Side-chain swaps in an antibody Fv against a tetratricopeptide repeat protein

The target was a tetratricopeptide repeat protein from Rhodobacterales, or possibly one domain of it, with this sequence: MVSLIVAAFIYIPKYLDEEQRARDNSKGCKQYREFLQTAENWNKLGDTDQAKGVYNIAIDLFRKGKCTRIH

Its site comprised two helical stretches and the loop between them. The first presented Gln31, Glu34, Phe35, Thr38, Trp42 and Leu45, the loop supplied Gly46 and Asp47, and the second added Thr48, Asp49, Gln50, Gly53, Val54 and Ile57.

The starting binder was an antibody Fv, numbered here sequentially along each chain: VH: EVQLVESGGGLVQPGGSLRLSCAASGFTDSNAFLHWVRKAPGKGLEWVARIALGTRNRRYADSVKGRFTISADTSKNTAYLQMNSLRAEDTAVYYCSRAYVSELGAFDYWGQGTLVTVSS VL: DIQMTQSPSSLSASVGDRVTITCRASQDISLFLAWYQEKPGKAPKLLIYSASTLQSGVPSRFSGSRSGTDFTLTISSLQPEDFATYYCQQSYSWPFTFGQGTKVEIK

Predicted structure:
Amino acid sequence: MVSLIVAAFIYIPKYLDEEQRARDNSKGCKQYREFLQTAENWNKLGDTDQAKGVYNIAIDLFRKGKCTRIH
Amino acid sequence: EVQLVESGGGLVQPGGSLRLSCAASGFTDSNAFLHWVRKAPGKGLEWVARIALGTRNRRYADSVKGRFTISADTSKNTAYLQMNSLRAEDTAVYYCSRAYVSELGAFDYWGQGTLVTVSS
Amino acid sequence: DIQMTQSPSSLSASVGDRVTITCRASQDISLFLAWYQEKPGKAPKLLIYSASTLQSGVPSRFSGSRSGTDFTLTISSLQPEDFATYYCQQSYSWPFTFGQGTKVEIK
């Protein structure tokens, strides 16, 4: 039989993992990943002014959305 | 309150030169980009050139590279377009526009336009 | 270059109608899509940026939406002052490109 203490160690980490996945699938975190890719594309094209501006937007979205998935 | 005013358009023969000015008034800071966009008779809008006001970095459409030069006087919030070796296909109304990356590069203000006619 | 294809090229509608204009990008452009209104003899005016964000001072009857690479401008109840040509424009990649325009005429 699983004790209440053992059950808490199993369910609390699983619950937190599900919350992180839900945040990473939020509109804000999806936009973060799109903007990160866009900034990388601008950097590849050599337009550092555009790239830096879009990176700053992406960083703000990541922080406000409490995202955990970088890609 | 934000205004963009173009000037310097006119009639010129092929191979000639013109210099366009775009004076920005109201709030425009060093994070802005100033662009030139043109509309030829019976045609759509075509992006021509851009300058980043903070870094002075420039971009040009392939159709104008080597012939046009964009520049800025940041003390006056003014951009210029030096147009050399003009061709008939350069005939258009030339608009100055402003963009910020915070608006994802959209042109939030446009000037009234200045007409450039290249005619032999 | 990213090609922006608008449809229709022109339309006629009555005051009060719901009008929908579509713009398709030839590749993914994320939210880097703007809509402009152009009236004869006047400069373009920004209506929508970031695909769906209404510019300050623009009437709420204008809205924008995105589905993949398809973008839509909607005028929920057409007004007499809405006779104009509408352009979409991408700012995702260099060079920036515009759709060919959609002329809206009142019937």

Binder residues carry a VH or VL prefix throughout. At the start, the first two VH loops faced the acidic target residues Asp47 and Asp49, while the third VH loop and the VL loops covered the helical surface around Phe35, Trp42 and Val54. All structures and outcomes below reflect how a structure prediction model saw the interface, and none was measured in a laboratory.

The first mutant, VH F33I, had lower predicted affinity than the starting design, which remained the current lead. VH Phe33 had rested against target Asp49, whereas the isoleucine mutant could not be placed reliably. A branched side chain may have been a poor substitute for the flat ring, although there were no new contacts to confirm this.

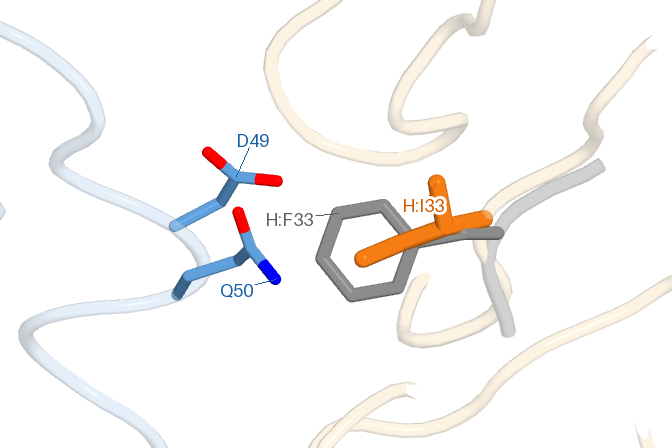
VH F33I beside target Asp49 and Gln50, with the old side chain in gray, the new one in orange and target residues in blue. Each close-up shows one of several predicted models, with close polar atoms joined by dashes; the text counts only contacts that most of the models share.

Together, VL Y92N and S93Y were computed to be favorable, and this mutant became the current lead. VL Tyr92 had lain against target Thr38 and hydrogen-bonded to Asn41, while the asparagine only grazed Thr38 and Trp42. At VL position 93, the serine's faint contacts with Trp42 and Leu45 gave way to equally faint ones with Asn41 and Trp42. These contacts did not explain the gain, and neither swap could be credited alone.

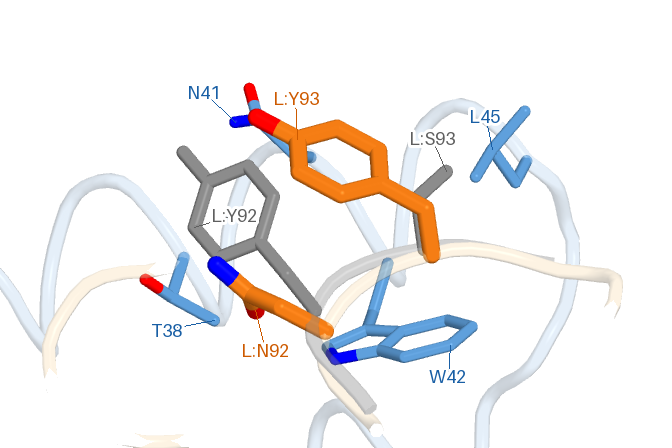
VL Y92N and S93Y with target Thr38, Asn41, Trp42 and Leu45.

With VH S102P, predicted affinity was much lower. Serine and proline each only brushed target Ile57, but their neighbors shifted: VH Val101 lost target Val54, and both it and VH Leu104 settled against Ile57. Proline restricts the backbone, so it may have bent the loop into a less suitable shape.

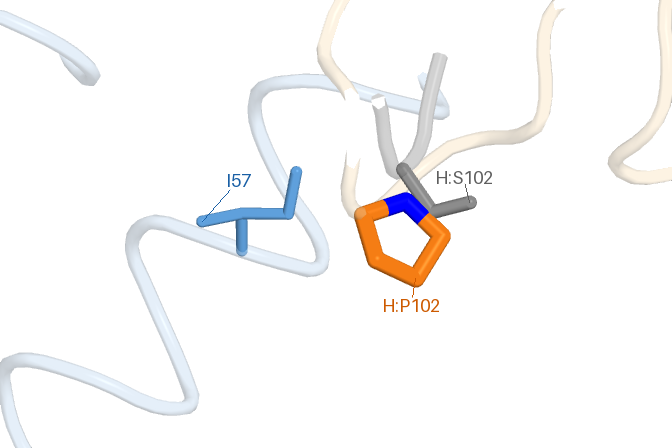
VH S102P next to target Ile57.

Combining VH A52S with VL S91F was computed to be strongly unfavorable. VH Ala52 had sat against target Asp49 and VL Ser91 at the edge of Trp42, but the mutant gave no dependable binding geometry. The added hydroxyl or the much bulkier ring could have disturbed the fit, and their effects could not be separated.

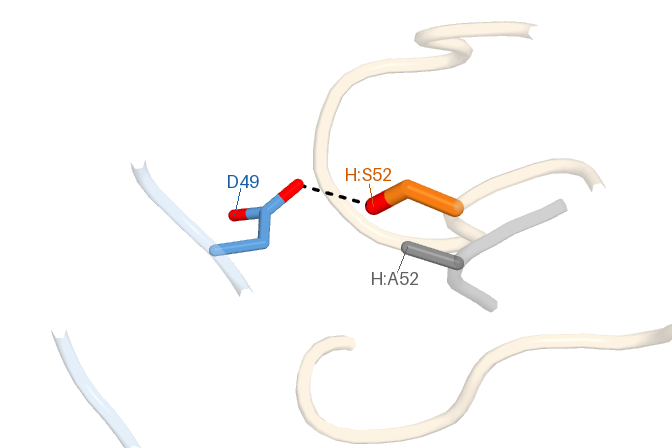
VH A52S next to target Asp49.

The mutant carrying VH F33Y and R59K had far lower predicted affinity. In the current lead, VH Phe33 leaned on target Asp49 and VH Arg59 formed a salt bridge with Asp47. After the swaps, the model could not settle on a placement. Both changes were conservative, one adding a hydroxyl and the other exchanging guanidinium for an amine, so keeping a ring and a positive charge was apparently not enough.

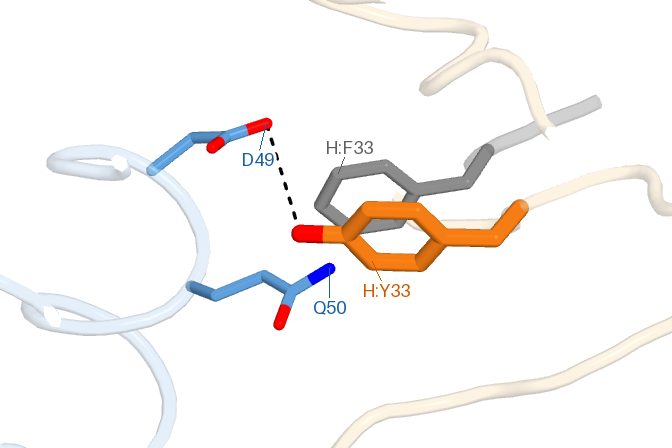
VH F33Y with target Asp49 and Gln50.

Predicted affinity was also much lower for VH F33R with A52K. Both original residues had contacted target Asp49. The arginine now hydrogen-bonded to its backbone and to Gln50, while the lysine lay against Asp49. Positive charges might seem suited to an acidic patch, but neither formed a salt bridge, and the cost of confining two long, charged side chains may have outweighed the new bonds.

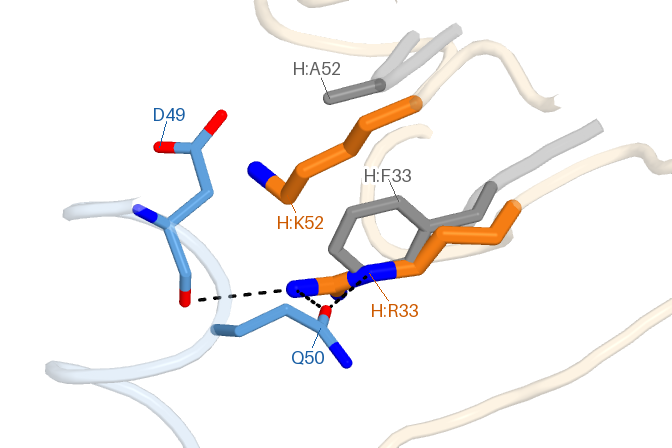
VH F33R and A52K with target Asp49 and Gln50.

The pairing of VH R59Y and VL L31R was computed to be unfavorable. The tyrosine replaced the salt bridge to target Asp47 with simple packing and a hydrogen bond to the Gly46 backbone. VL Arg31 kept the leucine's contact with target Gln31 but lost Phe35. Either loss could have mattered, and a new salt bridge from VH Arg50 to target Asp49 did not make up the difference.

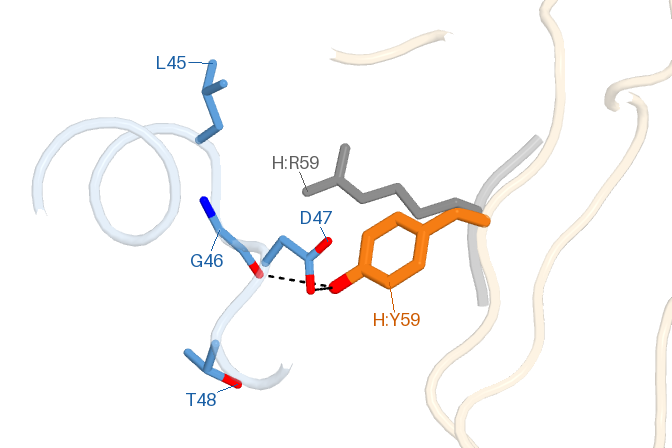
VH R59Y with target Leu45, Gly46, Asp47 and Thr48.

The single swap VH R50F left predicted affinity far lower. VH Arg50 had formed a salt bridge with target Asp47, and with phenylalanine there, no trustworthy arrangement emerged. A neutral ring cannot balance a carboxylate, which suggested that this charge pair helped to anchor the Fv.

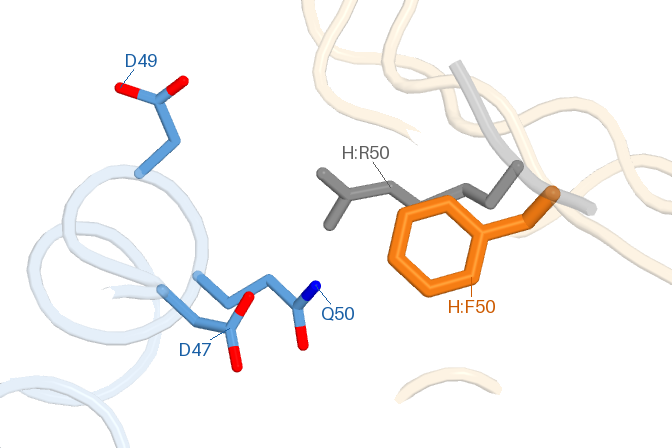
VH R50F with target Asp47, Asp49 and Gln50.

VH A52G was computed to be unfavorable. Removing the methyl group ended this position's contact with target Asp49. VH Asn57 moved against that aspartate, while VL Phe96 lost target Trp42. The alanine may have filled a small space or steadied a loop that glycine made more flexible.

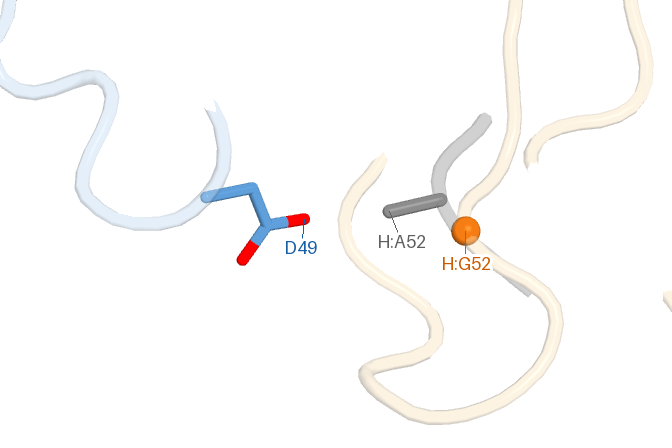
VH A52G beside target Asp49.

For the mutant with VL N92F and W94V, predicted affinity was much lower. VL Trp94 had pressed against target Trp42 and Gln50 and hydrogen-bonded to Asp47, whereas valine scarcely reached Trp42 and Asp47. The phenylalanine engaged more closely than the asparagine had, meeting Thr38 and making a backbone hydrogen bond with Trp42, and VL Tyr93 gained target Leu45. Loss of the large indole was a plausible cause, although neither swap was tested alone.

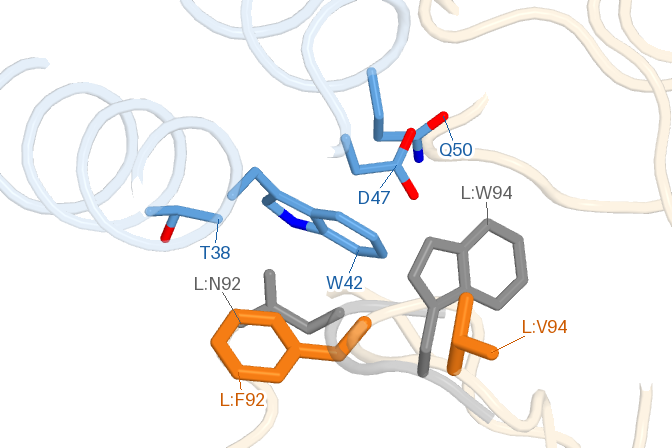
VL W94V and N92F with target Thr38, Trp42, Asp47 and Gln50.

On the same lead, VH R59G was computed to be strongly unfavorable. Glycine gave up the salt bridge to target Asp47 and made no lasting contact of its own. VL Trp94 also lost its hydrogen bond to Asp47, while VL Asn92 gained one to Thr38. This lead therefore seemed to depend on its hold on the target's loop.

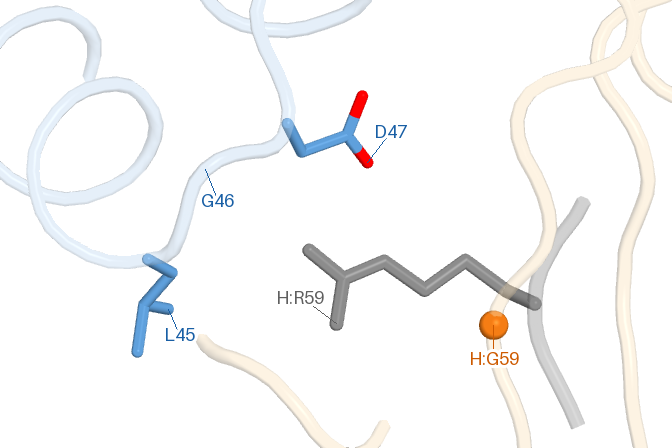
VH R59G with target Leu45, Gly46 and Asp47.

Predicted affinity was higher with VH G105N, which joined VL Y92N and S93Y in the current lead. The glycine had made no stable contact, but the asparagine hydrogen-bonded to target Gln50. VL Asn92 also gained a hydrogen bond to Trp42, although VH Ala52 drew away from Asp49 and VL Phe96 from Trp42. An amide can both donate and accept hydrogen bonds, making it a natural partner for glutamine, and this pairing probably contributed to the gain.

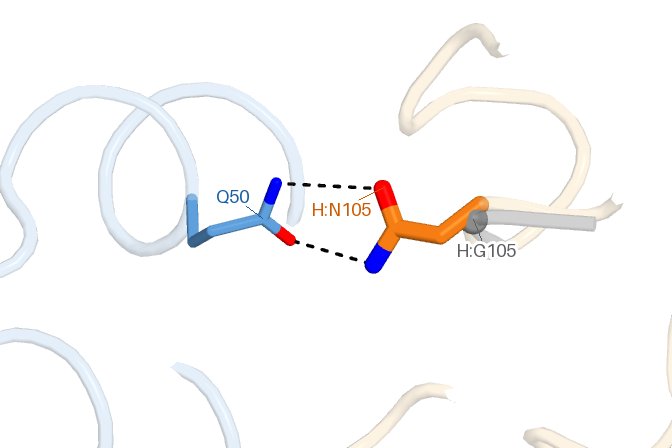
VH G105N next to target Gln50.

When VH R59G was made in this new lead, predicted affinity was essentially unchanged. The arginine had lain against target Asp47 and formed a salt bridge with it, and glycine again replaced neither interaction. Since the two backgrounds differed only at VH position 105, the added hold on Gln50 may have made the bridge dispensable. The swap was not carried forward.

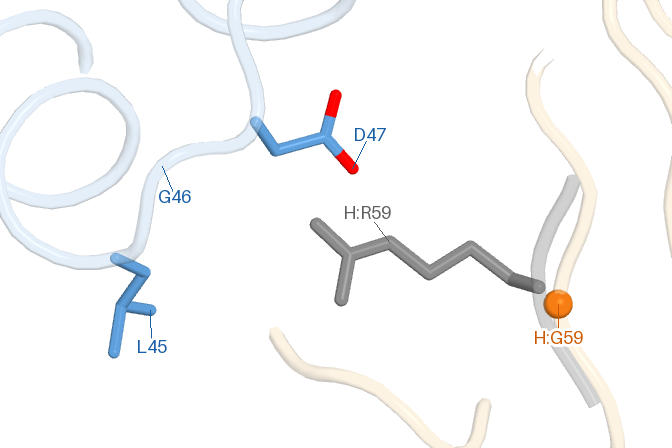
VH R59G beside target Leu45, Gly46 and Asp47.

VL S30D was computed to be roughly neutral, and the current lead stood. The serine had touched and hydrogen-bonded to target Glu34. The aspartate instead bonded to Gln31 and met Phe35, while placing its charge near Glu34. VL Arg66 lost its salt bridge to that glutamate, but VL Asp28 also ceased to hold a repelling charge nearby, so gains and losses may have cancelled.

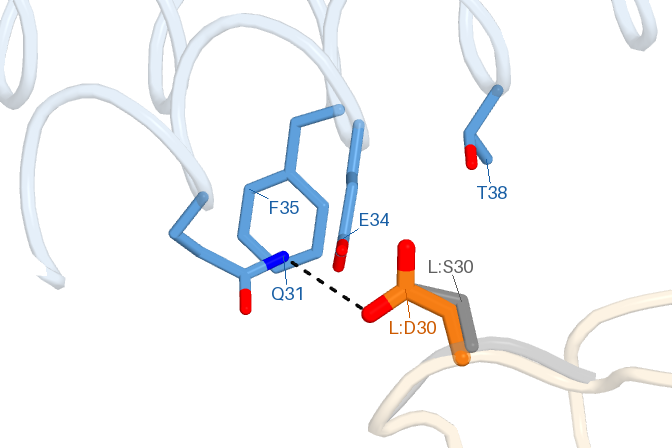
VL S30D with target Gln31, Glu34, Phe35 and Thr38.

The VL W94Y mutant had about the same predicted affinity as the current lead and was not retained. Tyrosine reproduced both the tryptophan's packing against target Trp42 and its hydrogen bond to Asp47, and VH Ala52 regained Asp49. Either aromatic side chain, each bearing a hydrogen-bond donor, appeared able to fill this role.

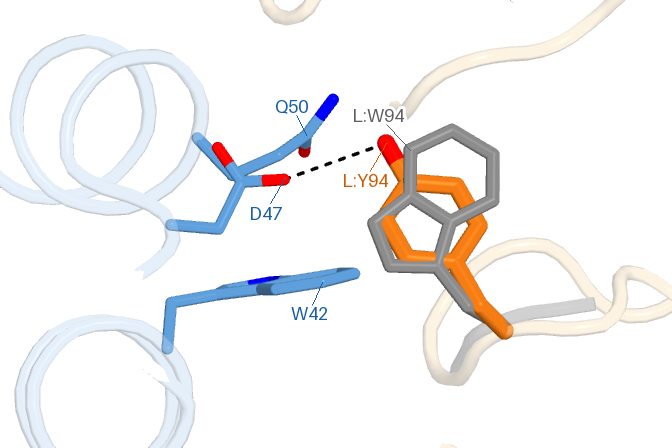
VL W94Y with target Trp42, Asp47 and Gln50.

With VL F32K, predicted affinity was far lower. VL Phe32 had nestled among target Phe35, Thr38 and Val54, spanning both helices, and the lysine mutant could not be positioned with confidence. A flexible, charged side chain probably suited this largely nonpolar surface poorly.

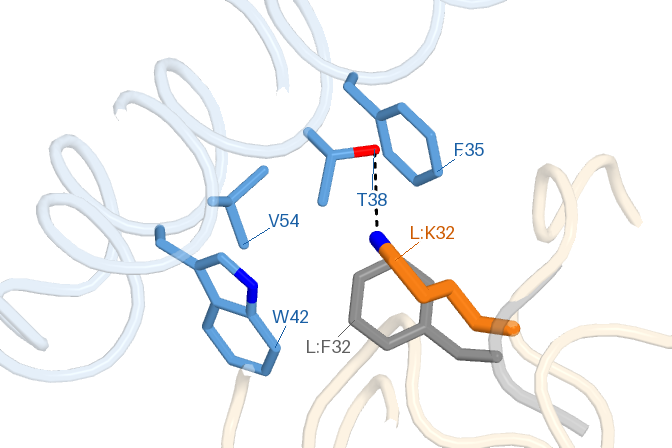
VL F32K with target Phe35, Thr38, Trp42 and Val54.

The best design overall carried VH G105N, VL Y92N and VL S93Y: VH: EVQLVESGGGLVQPGGSLRLSCAASGFTDSNAFLHWVRKAPGKGLEWVARIALGTRNRRYADSVKGRFTISADTSKNTAYLQMNSLRAEDTAVYYCSRAYVSELNAFDYWGQGTLVTVSS VL: DIQMTQSPSSLSASVGDRVTITCRASQDISLFLAWYQEKPGKAPKLLIYSASTLQSGVPSRFSGSRSGTDFTLTISSLQPEDFATYYCQQSNYWPFTFGQGTKVEIK

Its predicted affinity was much higher than that of the starting design, although the interface was modelled with only moderate confidence.

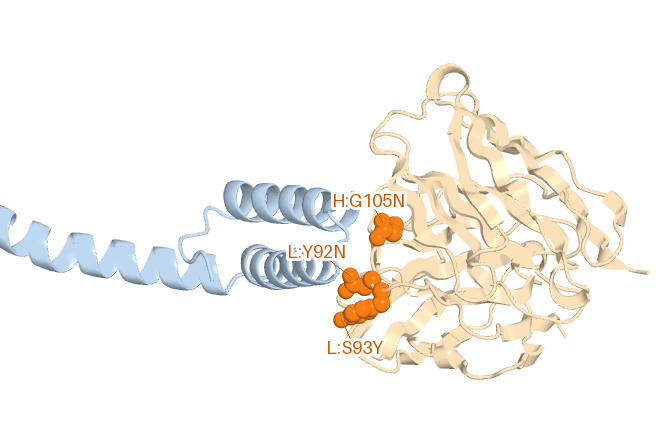
The whole final complex, with the target in pale blue, the binder in pale orange and the side chains that differ from the start as orange spheres.

Taken together, the predictions favored aromatic cover over the target's helices and charged or polar partners near its acidic loop. On the helical face, this meant phenylalanine at VL 32 against target Phe35 and Val54, and a hydrogen-bonding aromatic, tryptophan or tyrosine, at VL 94 between target Trp42 and Asp47. Around target Asp47, Asp49 and Gln50, they favored arginine at VH 50, phenylalanine at VH 33, a small alanine at VH 52 and asparagine at VH 105. Arginine at VH 59 mattered greatly before that asparagine was present, but little afterward. VL Asn92 and Tyr93 were favored as a pair, and VL 30 accepted serine or aspartate. The predictions argued against proline at VH 102, lysine on the nonpolar patch, and crowding long basic side chains into VH 33 and 52 together, even where doing so added hydrogen bonds.